# A nanobody against a BFN domain-containing protein

A glycine in one strand of the target, lacking a side chain, leaves room beside a helix, and there the starting nanobody rests a phenylalanine. The target is a BFN domain-containing protein from Nitrososphaerota, possibly a single domain of it.

Target sequence: MLGREDEYVSARISYVGFVDQVGLEGVVILKAEDGREFPMRAFSGEVARHISRFQEGDKGAIPTIYNLVEEIAAMADLMLTEVRVYQSGTVLRANLYFQGRKGEIVLRNYRASDSIALASYYDTPIKVRKSLFEEALEH

Starting nanobody (VHH): QLQLVESGGGLVQAGGSLRLSCTASGSPLIMGWFRQGPGKEREFVASILVLDGSTYYVDSVKGRFTISRDNAKNTLYLQMNSLKSEDTAVYYCAAVTLGDKFGFKHWGKGTRVTVSS

Structure prediction before any mutation:
Amino acid sequence: MLGREDEYVSARISYVGFVDQVGLEGVVILKAEDGREFPMRAFSGEVARHISRFQEGDKGAIPTIYNLVEEIAAMADLMLTEVRVYQSGTVLRANLYFQGRKGEIVLRNYRASDSIALASYYDTPIKVRKSLFEEALEH
Amino acid sequence: QLQLVESGGGLVQAGGSLRLSCTASGSPLIMGWFRQGPGKEREFVASILVLDGSTYYVDSVKGRFTISRDNAKNTLYLQMNSLKSEDTAVYYCAAVTLGDKFGFKHWGKGTRVTVSS
């Protein structure tokens, strides 16, 4: 059995905010269950605002693209169940795991920031390739 | 109760250099420098993420200013080179801690930098 998946660990968002005054660039700190942390950077402050709003349960003021994705997915009987974050070259990507009536559907190679925002919208698990936490320790 | 204490301000000729320091008590996530020039609003200068040392600068100081941090001393630095008269300002150390919502919520009292022509 080759049943060991790529080494992914569960992580949570321990912080979301900006690195600047005006909110042009966001930062998310992902914390693994063992306490190791990984910073996700170099993404729009607007996405950081969405992540923060969704964590606080605020999904309803003005519909966003995240609301649209959920609505379309629901019409197809699909529910996001997991997001997995990994590095591809110098950028962070993510795969989106949807559960449907006949099994799992994986949508691949999305931006990590947008995918984490979608995971926050759905309140669904985020997994991170374990090596990203090990690489952060070298900095 | 995060406390921030700046030092290193002073009078310097245009083209000169200064290094500002800020010692923090506590565990900031992000530290930064802001400045307020005469008759102007306070503006962002630079920030550093404590976890990995990544930095961000306002365009007007890129290549001239360097933000850095000594983790062991919990001390933030701003190395200012090639100073111009428009850099004259009170410089403030600022920080974000765990649990802060967006924005810098912790501020020092400031240190004055005057750049003479």
């Amino acid at each position: 059995m080759l049943g060991r998946e790529d080494e992914y660990v569960s992580a949570r968002i321990s912080y979301v905010g900006f690195v600047d005054q005006v909110g042009l660039e966001g930062v998310v700190i992902l914390k693994a269950e063992d306490g190791r942390e990984f910073p996700m950077r170099a993404f729009s402050g607007e996405v950081a605002r969405h992540i923060s709003r969704f964590q606080e349960g605020d999904k309803g003021a003005i519909p966003t693209i995240y609301n649209l994705v959920e609505e379309i997915a629901a019409m197809a009987d699909l529910m996001l169940t997991e997001v997995r974050v990994y590095q591809s070259g110098t950028v962070l990507r993510a795969n989106l795991y949807f559960q449907g009536r006949k099994g799992e559907i994986v949508l691949r190679n999305y931006r990590a920031s947008d995918s984490i925002a979608l995971a926050s919208y759905y309140d669904t698990p985020i997994k991170v390739r374990k090596s990203l936490f090990e690489e952060a320790l070298e900095h | 109760q995060l406390q921030l204490v700046e030092s290193g301000g002073g009078l310097v000729q245009a083209g000169g250099s200064l290094r500002l320091s800020c010692t923090a008590s506590g565990s900031p996530l992000i530290m930064g420098w802001f400045r307020q020039g005469p008759g102007k609003e306070r503006e962002f200068v630079a920030s550093i993420l404590v976890l990995d040392g990544s930095t961000y600068y306002v365009d007007s100081v890129k290549g001239r200013f360097t933000i850095s941090r000594d983790n062991a001393k919990n001390t933030l630095y701003l190395q200012m080179n090639s100073l111009k008269s428009e850099d004259t300002a009170v410089y403030y150390c600022a920080a974000v801690t765990l649990g802060d919502k967006f924005g810098f919520k912790h501020w020092g009292k400031g240190t004055r930098v005057t750049v003479s022509s």

All structures and binding effects here come from computation, and none is measured in a laboratory. Numbering is sequential along each chain and follows no antibody scheme. Each trial modifies the baseline, the best design so far, which is initially the starting nanobody.

## Trial 1: Leu49→Lys + Tyr56→Thr

Binder Leu49 lies against target Val27, Pro39 and Arg41, while binder Tyr56 covers target Val19 and Asp20. There is reason to expect that the pair makes binding much weaker. No reliable complex emerges. Lysine may be unwelcome on a nonpolar patch beside an arginine, and threonine covers less than tyrosine, but the effects cannot be separated.

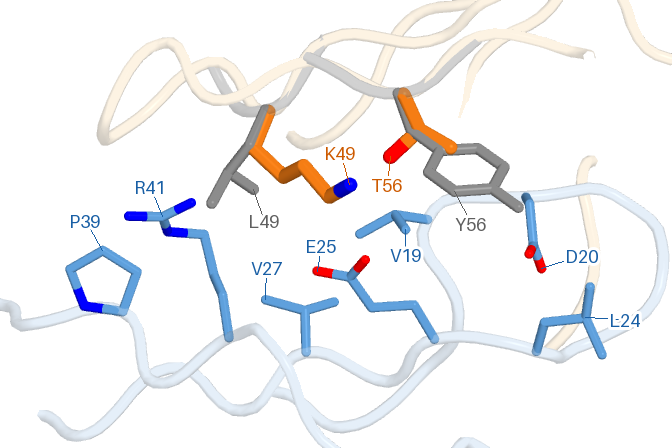
Leu49→Lys + Tyr56→Thr laid onto the baseline pose, with old side chains gray, new ones orange, and target residues including Val19, Asp20, Val27, Pro39 and Arg41 blue. Dashes in these pictures mark polar contacts in a single prediction; only those that persist from model to model count as bonds in the text.

## Trial 2: Thr97→Gly

Binder Thr97 only grazes target Tyr15. The predicted consequence for complex formation is a loss. Glycine makes no lasting contact. So little is removed from the interface that the cost may instead come from a more flexible binder loop.

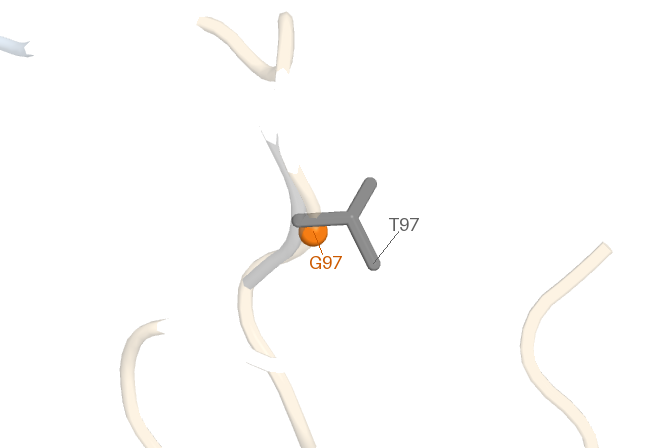
Thr97→Gly, with no target residue near enough to draw.

## Trial 3: Lys101→Tyr

Binder Lys101 forms a salt bridge with Glu56 on the target helix. Applied to this binder, the substitution is predicted to be highly detrimental. The variant finds no dependable placement, plausibly because a neutral ring cannot replace the charge pairing.

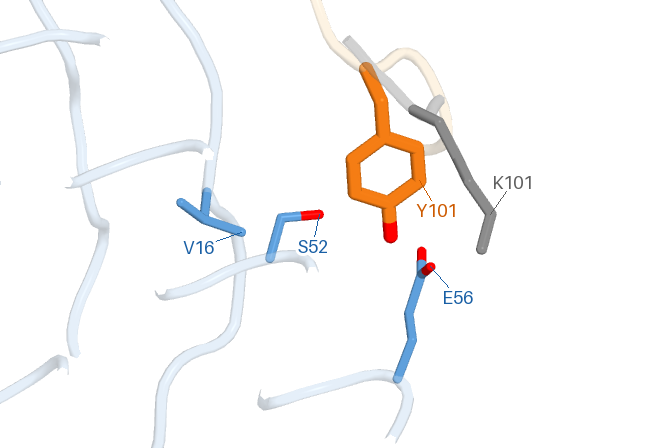
Lys101→Tyr beside target Val16, Ser52 and Glu56.

## Trial 4: Leu51→Lys

Binder Leu51 rests on the target strand residues Glu37 and Pro39. With lysine installed, the nanobody is expected to be a far inferior binder. Its position becomes uncertain. Although Glu37 offers an opposite charge, nonpolar contact with the proline ring may matter more.

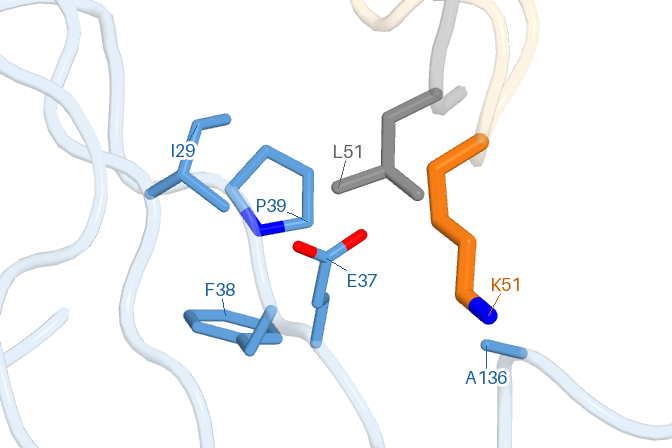
Leu51→Lys near target Ile29, Glu37, Phe38 and Pro39.

## Trial 5: Asp100→Trp

Binder Asp100 makes only marginal contact with target Tyr15. The modelled interface with tryptophan is much worse than the baseline's. No convincing arrangement appears, and the slight original contact does not explain why. The loop may be unable to accommodate so large a ring.

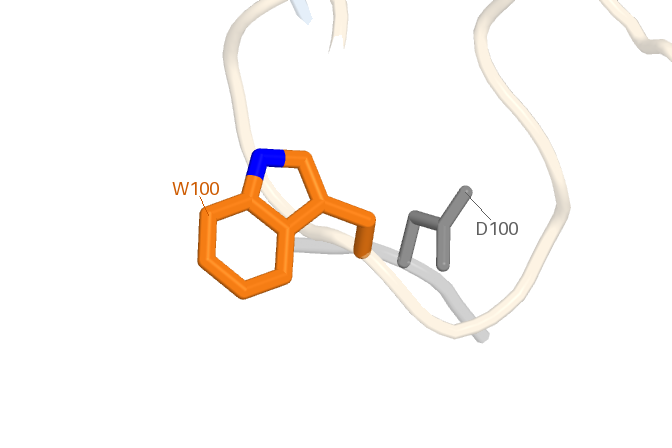
Asp100→Trp, with no target residue within drawing range.

## Trial 6: Leu49→Gly + Tyr56→Trp

Binder Leu49 meets target Val27, Pro39 and Arg41, and binder Tyr56 meets target Val19 and Asp20. The computed effect on affinity is strongly detrimental. The complex is poorly defined. Glycine could leave a cavity and tryptophan could crowd the target loop, and either might be responsible.

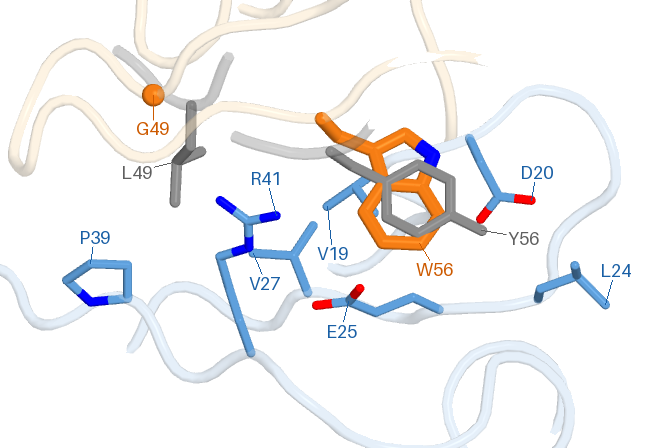
Leu49→Gly + Tyr56→Trp with target Val19, Asp20, Val27, Pro39 and Arg41.

## Trial 7: Asp52→Thr + Phe104→Ile

Binder Asp52 touches target Pro39 and forms a salt bridge with target Arg41, while binder Phe104 leans on target Asp20. These substitutions are expected to make binding much weaker. The nanobody cannot be placed with confidence. A charge pair and an aromatic ring disappear together, so the blame remains unassigned.

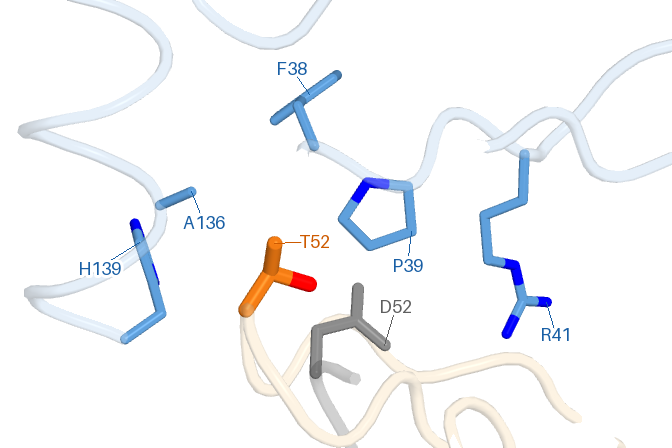
Asp52→Thr near target Phe38, Pro39 and Arg41.

## Trial 8: Ser54→Arg + Phe102→Arg

Binder Ser54 hydrogen-bonds to target Arg41. Binder Phe102 sits between the target's strand (Val16, Gly17, Phe18) and helix (Ala48, Arg49, Ser52). For complex formation, the prediction is a large loss. No trustworthy structure results. Each new arginine would lie near a target arginine, so repulsion may add to the cost of the lost contacts.

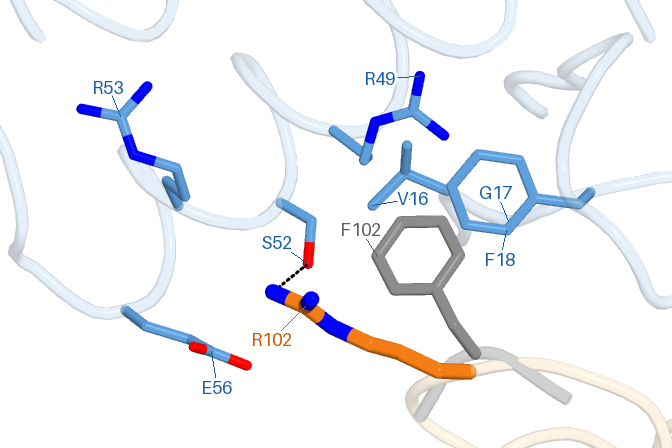
Phe102→Arg among target Val16, Gly17, Phe18, Arg49 and Ser52.

## Trial 9: Leu51→Ser + Phe102→Arg

Binder Leu51 covers target Glu37 and Pro39, and binder Phe102 fills the space over target Gly17. In this nanobody, the pair is predicted to be very harmful to binding. The bound orientation is unresolved, perhaps because two separate hydrophobic contacts turn polar at once.

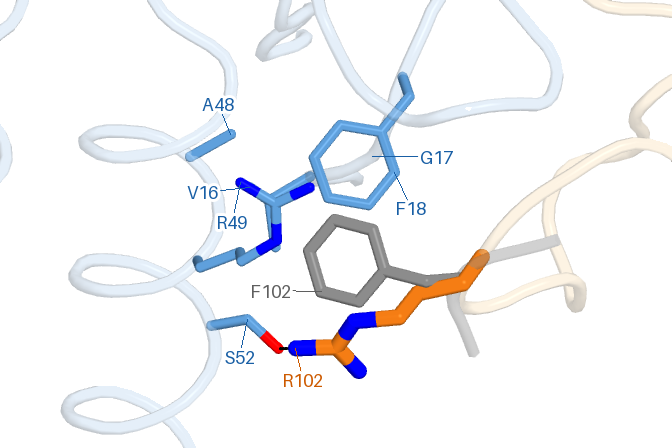
Phe102→Arg with target Val16, Gly17, Phe18, Ala48, Arg49 and Ser52.

## Trial 10: Leu51→Tyr + Tyr56→Lys

Binder Leu51 contacts target Glu37 and Pro39, while binder Tyr56 lies over target Val19 and Asp20. With both replaced, the design is expected to prove a much poorer binder. It settles into no clear position. Tyrosine may be too bulky at 51, or lysine may cover Val19 poorly despite the neighbouring acid.

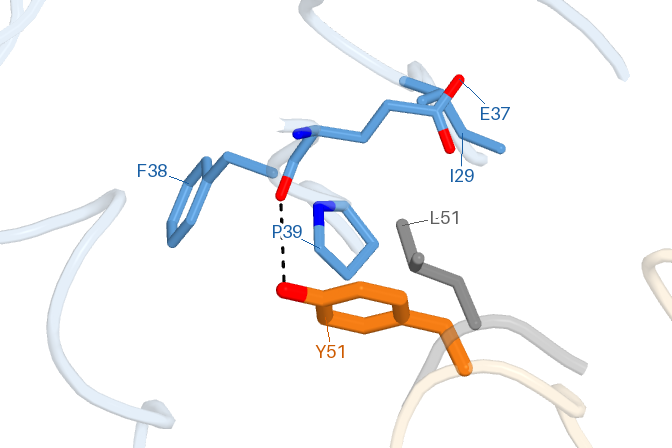
Leu51→Tyr beside target Ile29, Glu37, Phe38 and Pro39.

## Trial 11: Leu49→Val

Binder Leu49, which reaches target Val27, Pro39 and Arg41, now changes alone. The interface is computed to be worse than that of the baseline. Valine only brushes target Val19, Pro39 and Arg41. It is nonpolar but one carbon shorter, which suggests that this position needs reach as well as hydrophobicity.

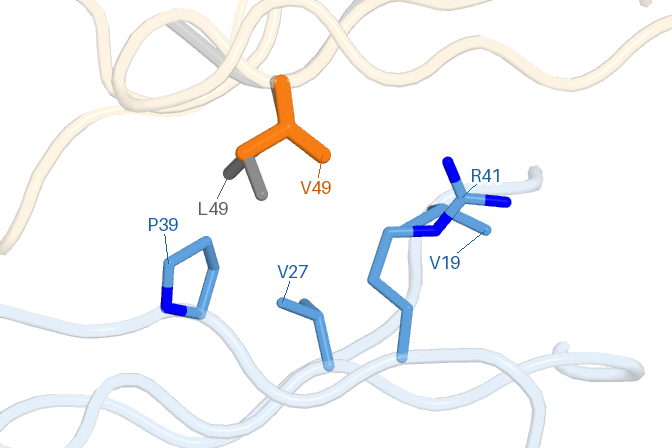
Leu49→Val facing target Val19, Val27, Pro39 and Arg41.

## Trial 12: Thr97→Met + Phe104→Lys

Binder Thr97 lightly touches target Tyr15, and binder Phe104 sits against target Asp20. The predicted effect on affinity is detrimental. The model is too uncertain to assign contacts. Lysine could in principle pair with Asp20, but any such attraction apparently fails to offset the combined change.

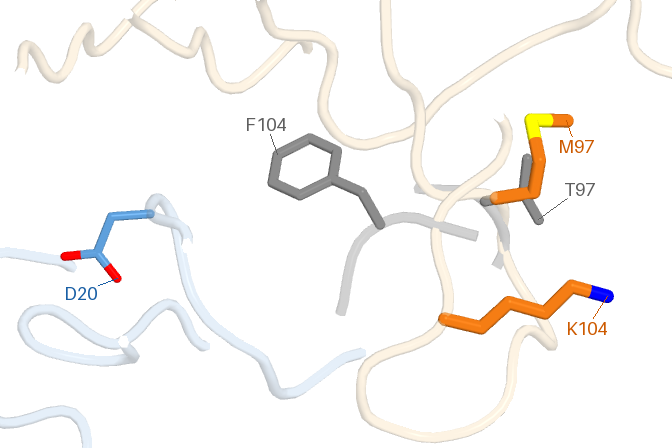
Thr97→Met + Phe104→Lys laid onto the baseline pose, with target Asp20.

## Trial 13: Phe102→Val + Phe104→Arg

Binder Phe102 spans the target's strand and helix, and binder Phe104 adjoins target Asp20. There is reason to expect far weaker binding from this pair. No credible complex is obtained. Valine is probably too small to bridge the two surfaces, though the arginine may also contribute.

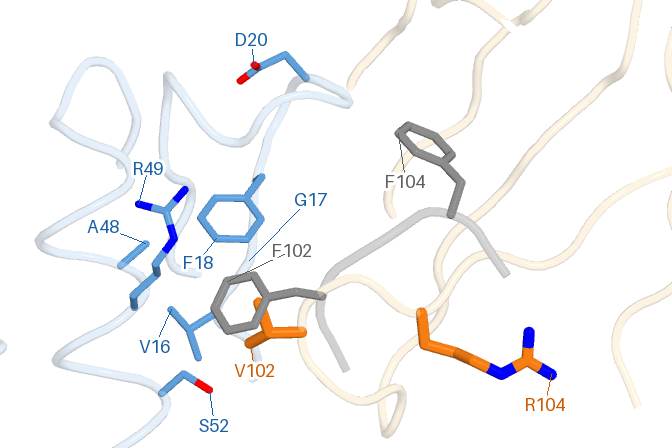
Phe102→Val + Phe104→Arg with target Gly17, Phe18, Asp20, Ala48, Arg49 and Ser52.

## Trial 14: Phe102→Arg

Binder Phe102, lying on target Val16 to Phe18 and the adjacent helix, is the only residue replaced. The computed consequence for complex formation is a large loss. The nanobody has no reliable footing, suggesting that this hollow prefers an uncharged ring. This substitution alone could account for trials 8 and 9, which therefore say little about its partners there.

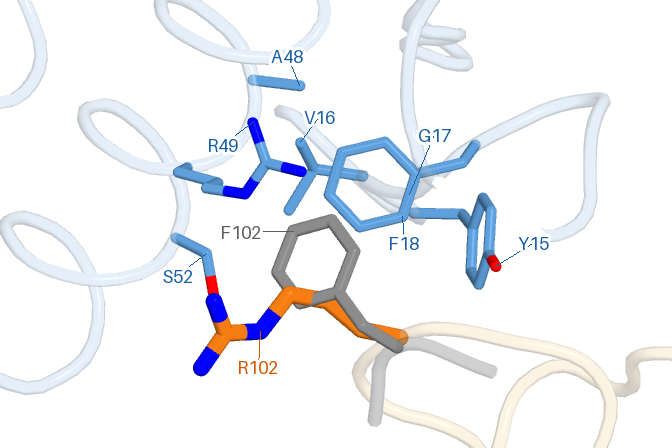
Phe102→Arg near target Tyr15, Val16, Gly17, Phe18, Ala48, Arg49 and Ser52.

## Trial 15: Leu29→Ile + Leu98→Ser

Binder Leu29 rests against target Tyr15, and binder Leu98 skims target Ser14. Applied together, the substitutions are predicted to be beneficial, and both enter the baseline. Binder Ile29 keeps the Tyr15 contact, and binder Ser98 now grazes that tyrosine. These small shifts hardly explain the gain. Isoleucine may fit better, or serine may suit a position with little to bury.

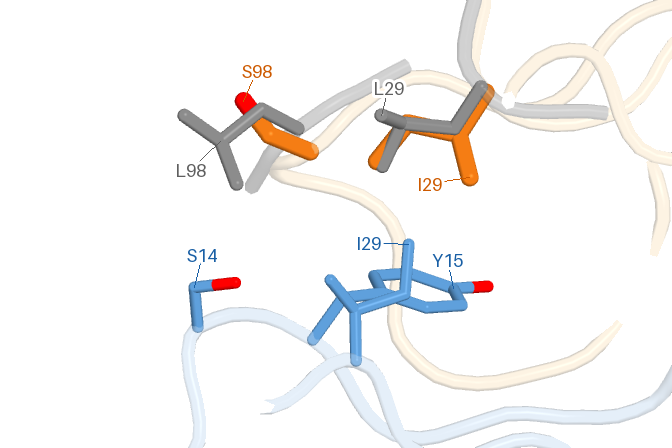
Leu29→Ile + Leu98→Ser with the target's Ser14, Tyr15 and Ile29.

## Trial 16: Ser47→Asn + Leu49→Tyr

Binder Ser47 hydrogen-bonds to the backbone of target Val19, and binder Leu49 occupies the target patch of Val27, Pro39 and Arg41. With this pair installed, the binder is expected to be far inferior to the new baseline. Its placement is doubtful. Both side chains grow, possibly overfilling a close-fitting region.

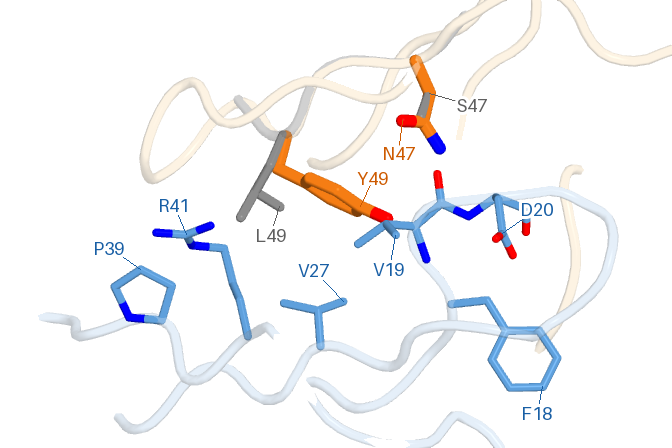
Ser47→Asn + Leu49→Tyr laid onto the baseline pose, near target Val19, Val27, Pro39 and Arg41.

## Trial 17: Phe102→Arg

In the current baseline, binder Phe102 contacts target Val16, Gly17, Phe18, Ala48 and Ser52. The predicted interface with arginine is much worse than the baseline's. Again no well-defined complex forms, so the substitutions at 29 and 98 do not appear to make this charged side chain tolerable.

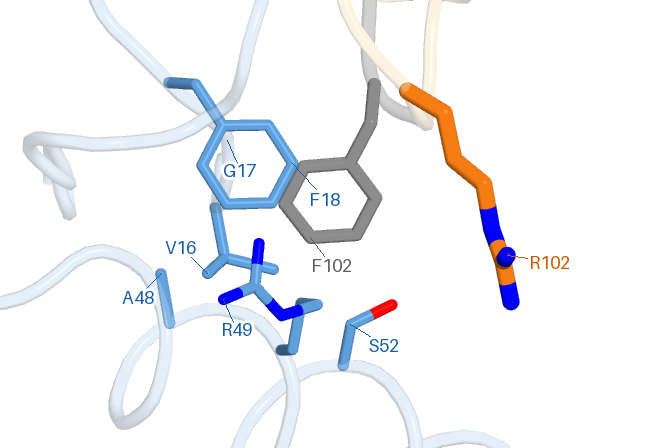
Phe102→Arg amid target Val16, Gly17, Phe18, Ala48, Arg49 and Ser52.

## Trial 18: Val96→Lys

Binder Val96 lies against target Tyr15. The computed effect on affinity is strongly beneficial, and the substitution joins the baseline. Lys96 hydrogen-bonds to the backbone of target Phe18, presumably because its long side chain brings an amino group to a carbonyl, which valine cannot do.

Contacts also shift elsewhere. Binder Ile30 now meets target Tyr15, binder Phe44 reaches target Gln21, and the backbone of binder Thr55 hydrogen-bonds to target Arg41. That arginine loses its contact with binder Leu49 and its salt bridge with binder Asp52. The gain may reflect this wider adjustment as well as the new bond.

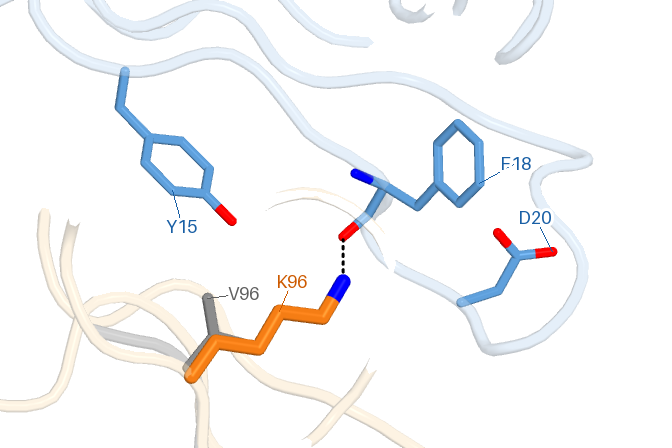
Val96→Lys beside target Tyr15, Phe18 and Asp20.

## The resulting design

The best design carries Leu29→Ile + Val96→Lys + Leu98→Ser. It is predicted to bind far better than the starting nanobody, and its interface is modelled with confidence.

Final sequence: QLQLVESGGGLVQAGGSLRLSCTASGSPIIMGWFRQGPGKEREFVASILVLDGSTYYVDSVKGRFTISRDNAKNTLYLQMNSLKSEDTAVYYCAAKTSGDKFGFKHWGKGTRVTVSS

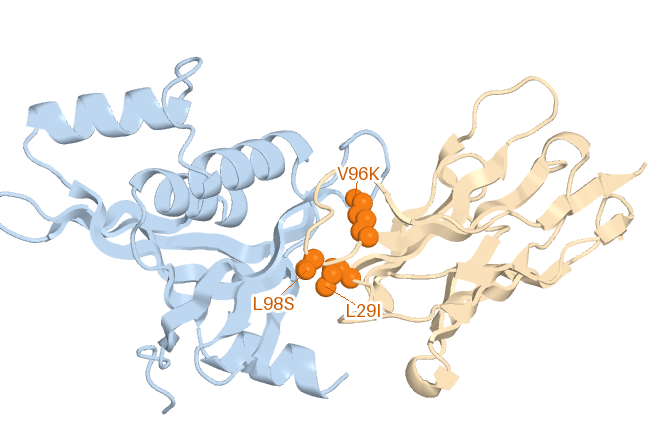
The whole final complex, with the target pale blue, the binder pale orange and the side chains that differ from the start as orange spheres.

## What this target wants from a binder

The predictions favor a binder that engages the target strand from Tyr15 to Phe18 together with the adjacent helix. Binder Phe102 supplies the ring over target Gly17, and binder Lys96 supplies a long hydrogen-bond donor for the target Phe18 backbone. Binder Lys101 pairs with target Glu56 and, in the final model, also hydrogen-bonds to target Ser52 and, backbone to backbone, to Phe18. Binder Ile29, Ile30 and the Asp100 backbone hold target Tyr15.

Around target Pro39, the predictions favor leucine at binder positions 49 and 51. The best design also keeps Ser47 and Ser54 as small hydrogen-bonding partners for target Val19 and Arg41, and Phe34, Phe44 and Tyr56 as aromatic cover for the target loop from Val19 to Glu25, although none of these five is tested alone.

The substitutions to avoid, on the clearest computed evidence, are arginine at binder position 102, lysine at 51, tyrosine at 101, tryptophan at 100 and, less severely, valine at 49 and glycine at 97. A nearby target acid does not seem enough to justify adding a positive charge: the one added lysine that is predicted to help bonds to the target's backbone.